# Building a minibinder along a bacterial protein's strand edge

A phenylalanine juts from an exposed β-strand in the middle of this binding site, flanked by hydrophobic side chains and positively charged arginines. The target is an iron-sulfur cluster biosynthesis family protein from Bacillales, or possibly one domain of it.

Target sequence: MELTEIKSLESFISENVEVSILDEDGDDKAPFVKKEIIKAELCPDGTHLRIYFDRLQFFAVPLTAEVAISDDIWSAFDQQAGLTYVVKKGSGHSG

Starting 90-residue binder: GPSISREEVEDVAKEALEKLVKKIGESKIISVNVEIEENEEEGTWDITIKIRLYKEVEPLLKELEAAGLKIVEATQERYNVRIRLVLKAQ

Computed backbone of the complex, before any changes:
């Protein structure tokens, strides 16, 4: 995972997002859950990016994951575990 | 009021979590959630650490149980480890 890919997640901080962890075989129906990202930082040994939703609630994304970035979606594929971590910006402005 | 603030309890919980994560291995953790609740009757705080793990860590779950950890859920998606700690306010 490149530094620029980590920094691209910064545009999602303090945004309303929908998040999920998807597996390879299983769950094209995995529900997305509404969250707010409060910060993202490396874990103590520097092997994982922690995406925090609360002071003590986070996803642990391995830095070996392959990141795919669009304007509204940040995703990271952990090939070894067969997991995809997905962060989507909320699409609804019902303003 | 309590002699220890919620923020101080969160700091203690974070330290306990990081020690546990180091023992399990950072590479085996998918997600973490920690719940903190004051027990006013006992003058204590309950700290519940919930960790979602990869399936491939089943042998570590047995080792965790031997170390006094309780496993509250095992699912085909991932294993969950639940650890309840009690902290006295003083």
């Amino acid at each position: 995972m490149e530094l620029t890919e980590i920094k691209s997640l910064e545009s999602f901080i303090s945004e309303n997002v929908e998040v999920s962890i998807l597996d390879e075989d299983g769950d094209d129906k995995a529900p997305f859950v509404k969250k707010e990202i409060i910060k993202a930082e490396l874990c103590p040994d520097g092997t994982h990016l922690r995406i925090y939703f609360d002071r003590l609630q986070f996803f642990a994304v391995p830095l070996t994951a392959e990141v795919a970035i669009s304007d509204d979606i940040w995703s990271a594929f952990d090939q070894q575990a067969g997991l995809t971590y997905v962060v989507k910006k909320g699409s609804g402005h019902s303003g | 009021g309590p002699s220890i603030s919620r923020e101080e309890v969160e700091d203690v919980a974070k330290e306990a979590l990081e020690k546990l994560v180091k023992k399990i291995g950072e590479s085996k953790i998918i997600s973490v959630n920690v719940e903190i609740e004051e027990n006013e009757e006992e003058g204590t705080w309950d700290i519940t650490i919930k960790i979602r793990l990869y399936k491939e860590v089943e042998p570590l779950l047995k080792e965790l149980e031997a170390a006094g950890l309780k496993i509250v859920e095992a699912t085909q998606e991932r294993y969950n480890v639940r650890i309840r700690l009690v902290l006295k306010a003083q």

That phenylalanine is F58. The binder's first strand runs beside it, with I30, V32 and V34 making backbone hydrogen bonds to target A60, F58 and L56, while its first helix offers glutamates to target R50 and R55.

All structures and outcomes here are computed, not measured. Each mutant is compared with the parent, meaning the best design so far, and its substitutions carry forward only if it ranks better.

## 1. What does V34W do to the first strand?

V34W ranks worse. The tryptophan touches target L56 and hydrogen-bonds to target D54, but the valine's backbone bond to L56 disappears, as does the bond between binder Y54 and target Y85. Accommodating the large ring may pull the strands apart.

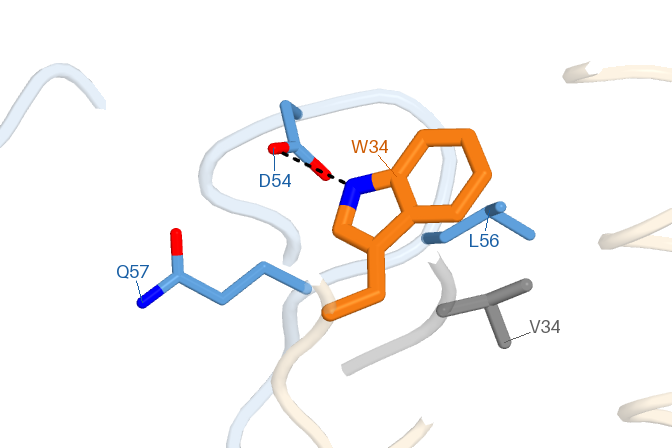
V34W, with the old side chain in gray, the new one in orange, and target D54, L56 and Q57 in blue. Dashes in these pictures mark polar contacts in a single prediction; only those that persist from model to model count as bonds in the text.

## 2. How does R52V fare on the second strand?

It ranks better and becomes the parent. The arginine only grazes target I21, and the valine has no lasting target contact, so the interface does not explain the gain. Valine's preference for strands might contribute.

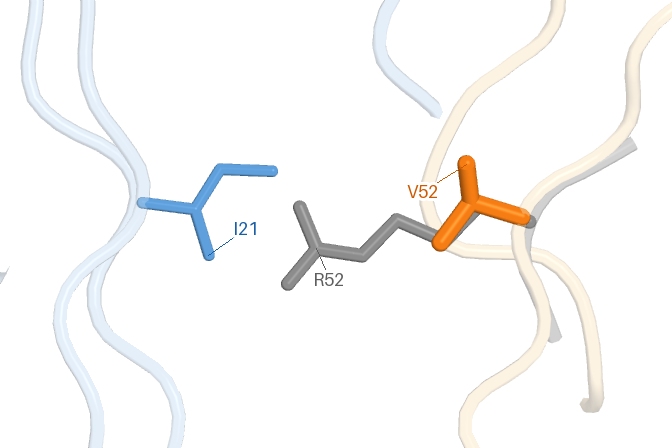
R52V beside target I21.

## 3. What comes of L17M/V34L?

The pair ranks worse. On the first helix, methionine turns a glancing contact with target F58 into a fuller one. Leucine keeps the valine's bond and contact with target L56, although binder K14 loses touch with that residue. This mutant alone cannot separate the substitutions.

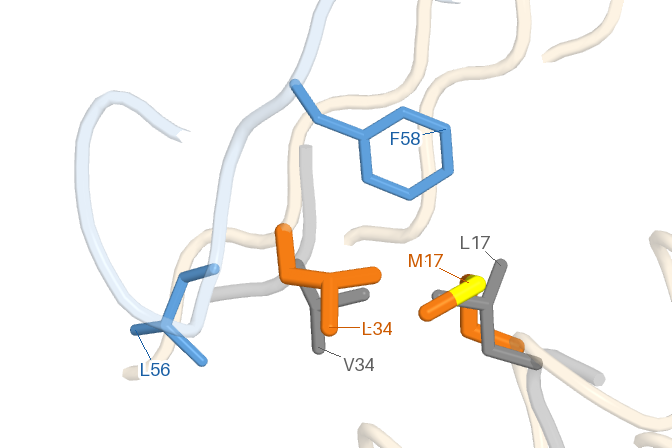
L17M and V34L with target L56 and F58.

## 4. Where does E26Q/S31I rank?

It comes out worse than the parent. In the binder's loop, glutamine still lies against target C43 and H48 but cannot keep the salt bridge to target R50. The isoleucine retains target F59 and reaches target I21. The added hydrophobic contact may not repay the lost charge pair.

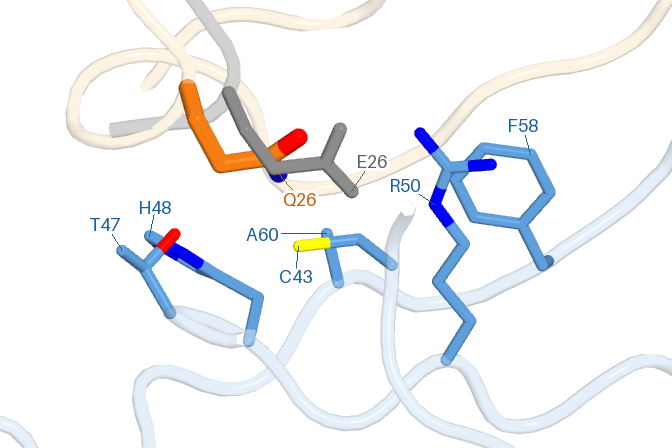
E26Q among target residues including C43, H48 and R50.

## 5. What happens with V34F?

The ranking gets worse. Phenylalanine rests against target L56 without the valine's backbone bond, and binder K14 ends up near the like-charged target K39. As with tryptophan, an aromatic ring here seems to disturb strand pairing.

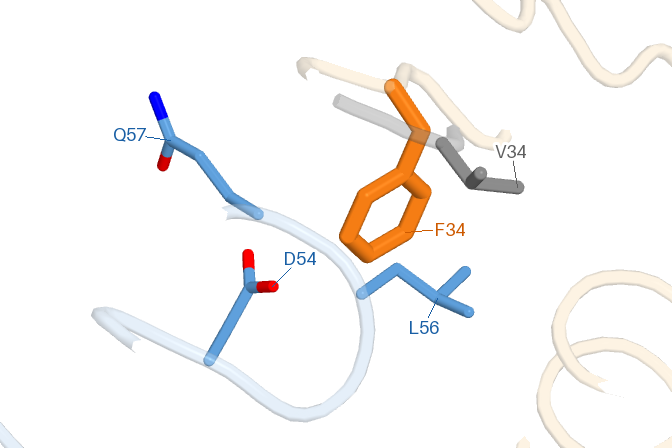
V34F with target D54, L56 and Q57.

## 6. How does the design respond to E18M/I29W?

It ranks far worse, and the binder can no longer be placed reliably. In the parent, helix residue E18 forms a salt bridge with target R50, while loop residue I29 just brushes target A60. Lost charge, added bulk or both could be responsible.

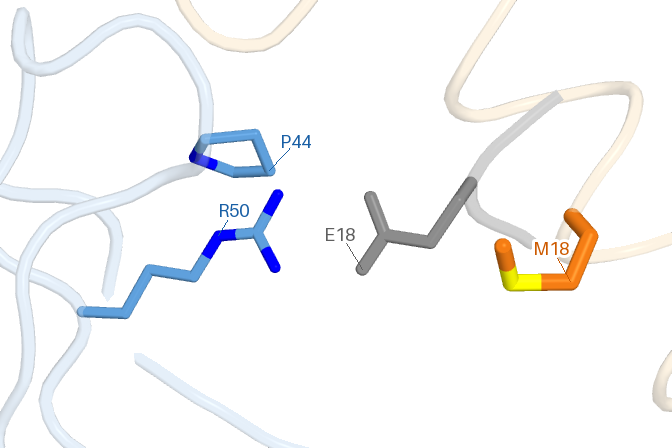
E18M with target P44 and R50.

## 7. What is the effect of E10R/S31L?

This mutant ranks far worse. Position 10 still touches target L56, and position 31 still touches target F59, but the salt bridge to target R55 is gone. Putting a positive charge near that arginine is a plausible cause, though the leucine may share the blame.

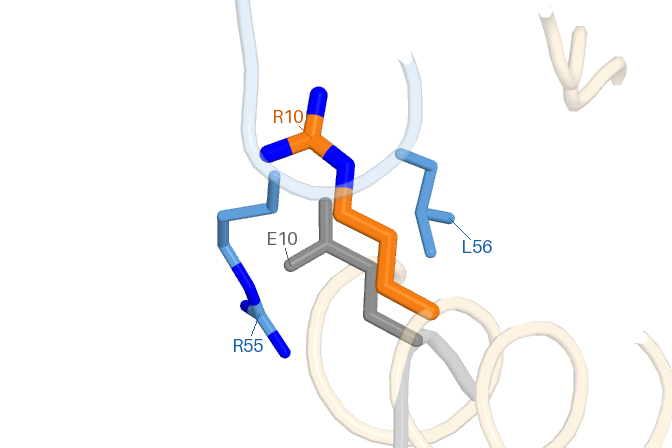
E10R with target R55 and L56.

## 8. What about I29Q/N33L?

The result is a far worse ranking, with the binder docked differently. Glutamine loses the faint contact with target A60, and strand position 33 leaves target Q57 for target V19, F53 and F59. The leucine may favor a competing hydrophobic patch, but its effect is not isolated.

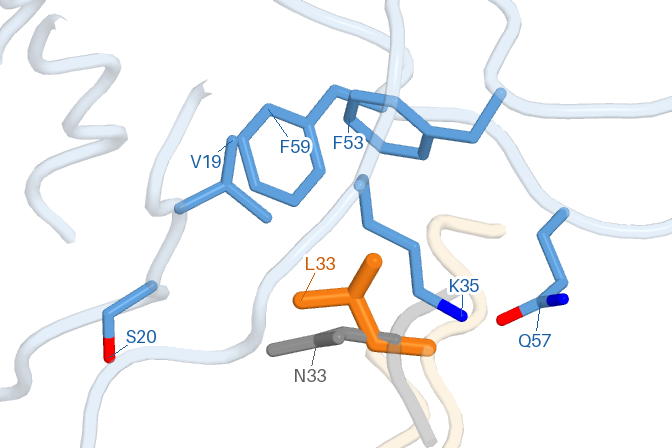
N33L, with the old binder laid onto the new pose, near target V19, F53, Q57 and F59.

## 9. How does E18A/I30M compare?

It ranks far worse than the parent. Alanine gives up the salt bridge to target R50, and binder E26 loses contact with target H48. Methionine keeps the backbone bond to target A60 and stays against target L83, while trading target Y85 for I21. Either substitution could be costly.

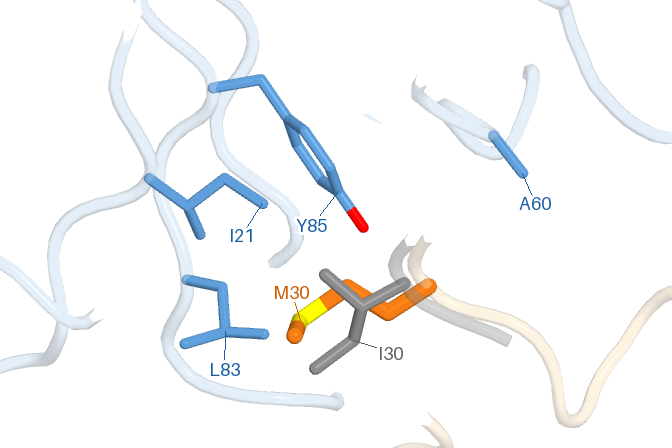
I30M with target I21, A60, L83 and Y85.

## 10. What follows from E18R/V34N?

The design ranks far worse and has no dependable docking position. A positive charge replaces the partner of target R50, and a polar amide replaces the valine against target L56. Every mutant lacking E18 has fallen steeply, which suggests that it matters, although each carries another substitution.

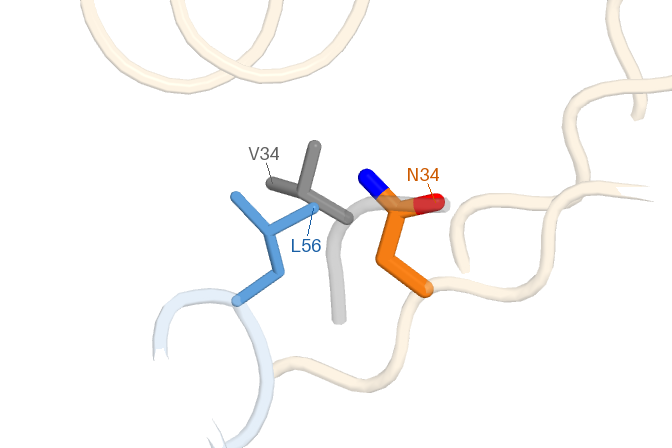
V34N beside target L56.

## 11. What does D11K do to the first helix?

D11K ranks worse. The aspartate forms a salt bridge with target R55, whereas the lysine finds no steady partner. With nothing else substituted, this is more direct evidence that an acidic side chain suits this spot.

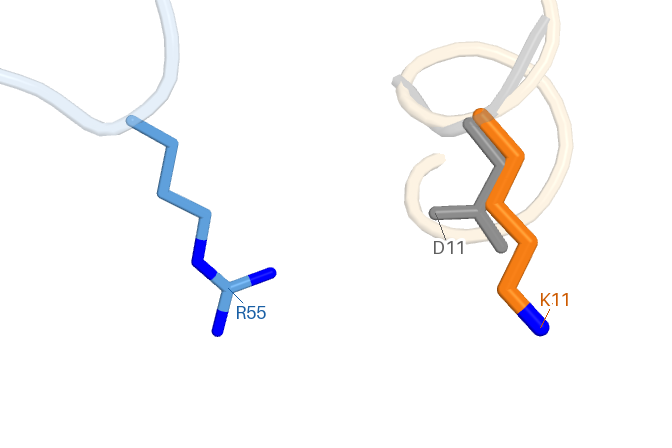
D11K beside target R55.

## 12. How does V32M play out?

On its own, it ranks far worse. Both side chains lie against target F58 and the backbone bond persists, so the contacts offer no explanation. Perhaps the middle of the paired strand needs compact, β-branched valine more than a long, flexible chain.

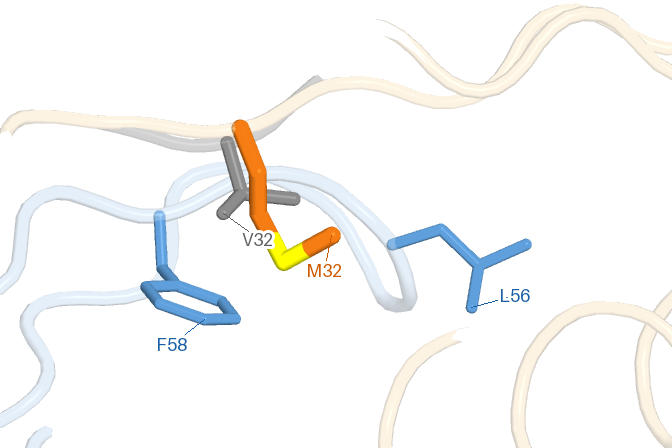
V32M with target L56 and F58.

## 13. What does V34L do alone?

It ranks worse, so L17M is not needed to explain the third mutant's decline. Leucine preserves the bond and contact with target L56, but binder D11 loses its salt bridge to target R55. Even a little extra bulk may shift the neighboring helix.

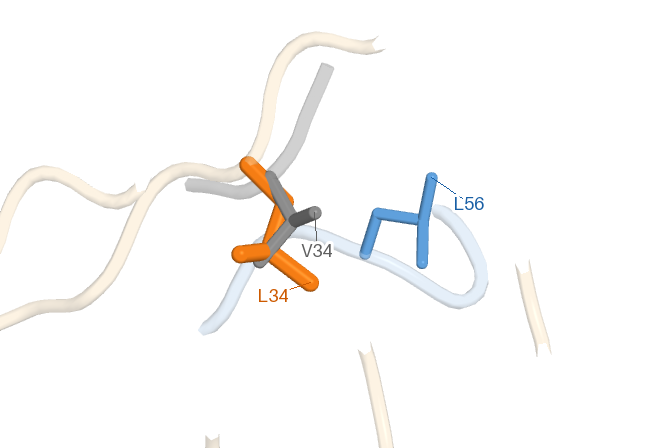
V34L beside target L56.

## 14. How does the loop substitution Y54R fare?

Y54R ranks better and joins R52V in the parent. Arginine touches target A81 just as tyrosine does, while binder I30 gains contact with target I21. A positive charge may suit the nearby target D78, though no salt bridge appears in this mutant.

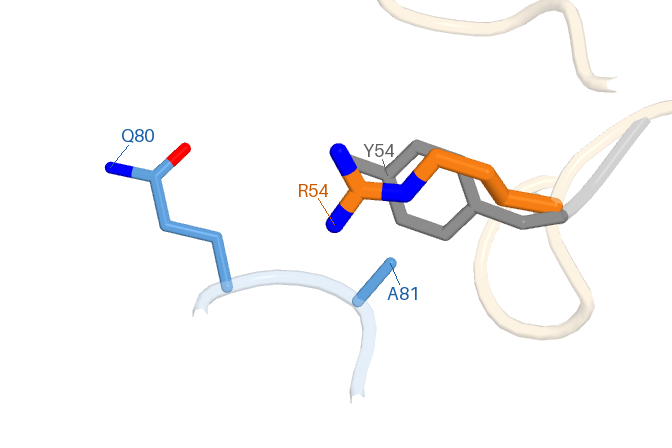
Y54R with target Q80 and A81.

## 15. Where does V21W/N33S land?

It ranks worse. Helix position 21 goes from skimming target R50 to lying against both R50 and F58, but binder E18 loses its salt bridge there. Serine still touches target Q57 without the asparagine's hydrogen bond, and binder K14 nears the like-charged target R55. These costs may outweigh the gains, which include a bond from binder E26 to the backbone of target D45.

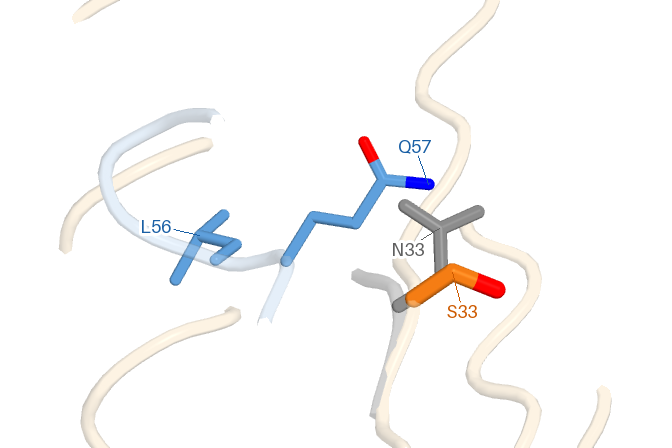
N33S with target L56 and Q57.

## 16. What comes of I30V/V52R?

The pair ranks better and is kept. V30 retains the isoleucine's contacts with target I21, L83 and Y85, along with the backbone bond to target A60. The restored R52 only brushes target I21 and L83. Since removing that arginine helped earlier, it is tempting to credit I30V, but the parent has changed and neither substitution is isolated here.

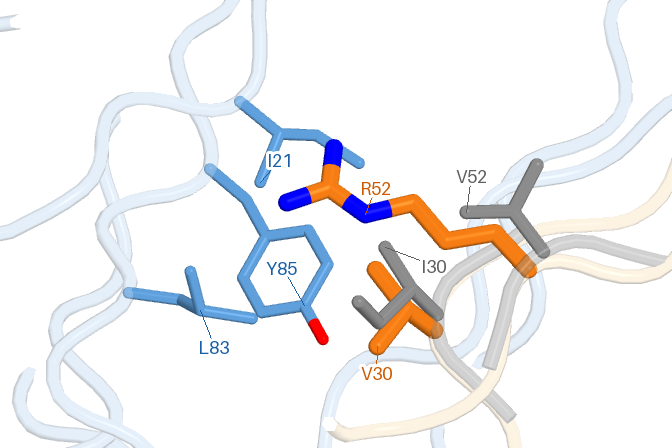
I30V and V52R with target I21, L83 and Y85.

## What does this target want from a binder?

The best design in the series is I30V/Y54R, with position 52 back at its original arginine. It ranks far better than the start, and its confidently predicted interface includes a salt bridge from binder R54 to target D78.

Final sequence: GPSISREEVEDVAKEALEKLVKKIGESKIVSVNVEIEENEEEGTWDITIKIRLRKEVEPLLKELEAAGLKIVEATQERYNVRIRLVLKAQ

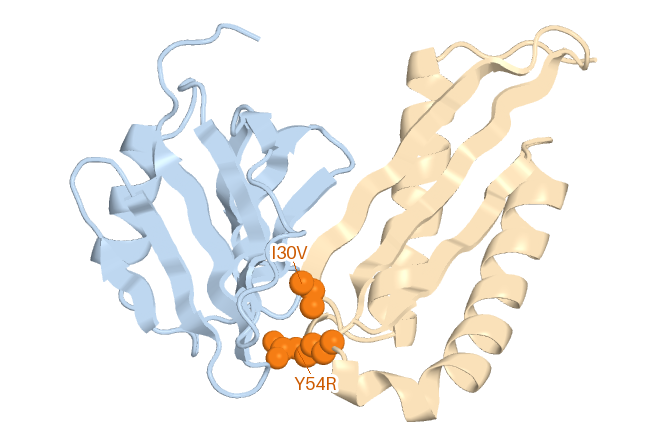
The final complex, with the target in pale blue, the binder in pale orange, and the side chains changed by I30V/Y54R as orange spheres.

The predictions favor a binder strand that pairs with the backbone of target A60, F58 and L56, carrying compact valines at positions 30, 32 and 34. Between them, polar S31 and N33 meet target F59 and Q57, though these positions are only varied alongside others.

Around that strand, they favor complementary charges: acidic binder residues at 10 and 11 for target R55, more at 18 and 26 for target R50, and arginine at 54 near target D78. They disfavor larger side chains at 32 and 34, and mutants that neutralize or reverse those acidic residues. Extra hydrophobic contact is not predicted to pay when it comes at the expense of strand pairing or a salt bridge.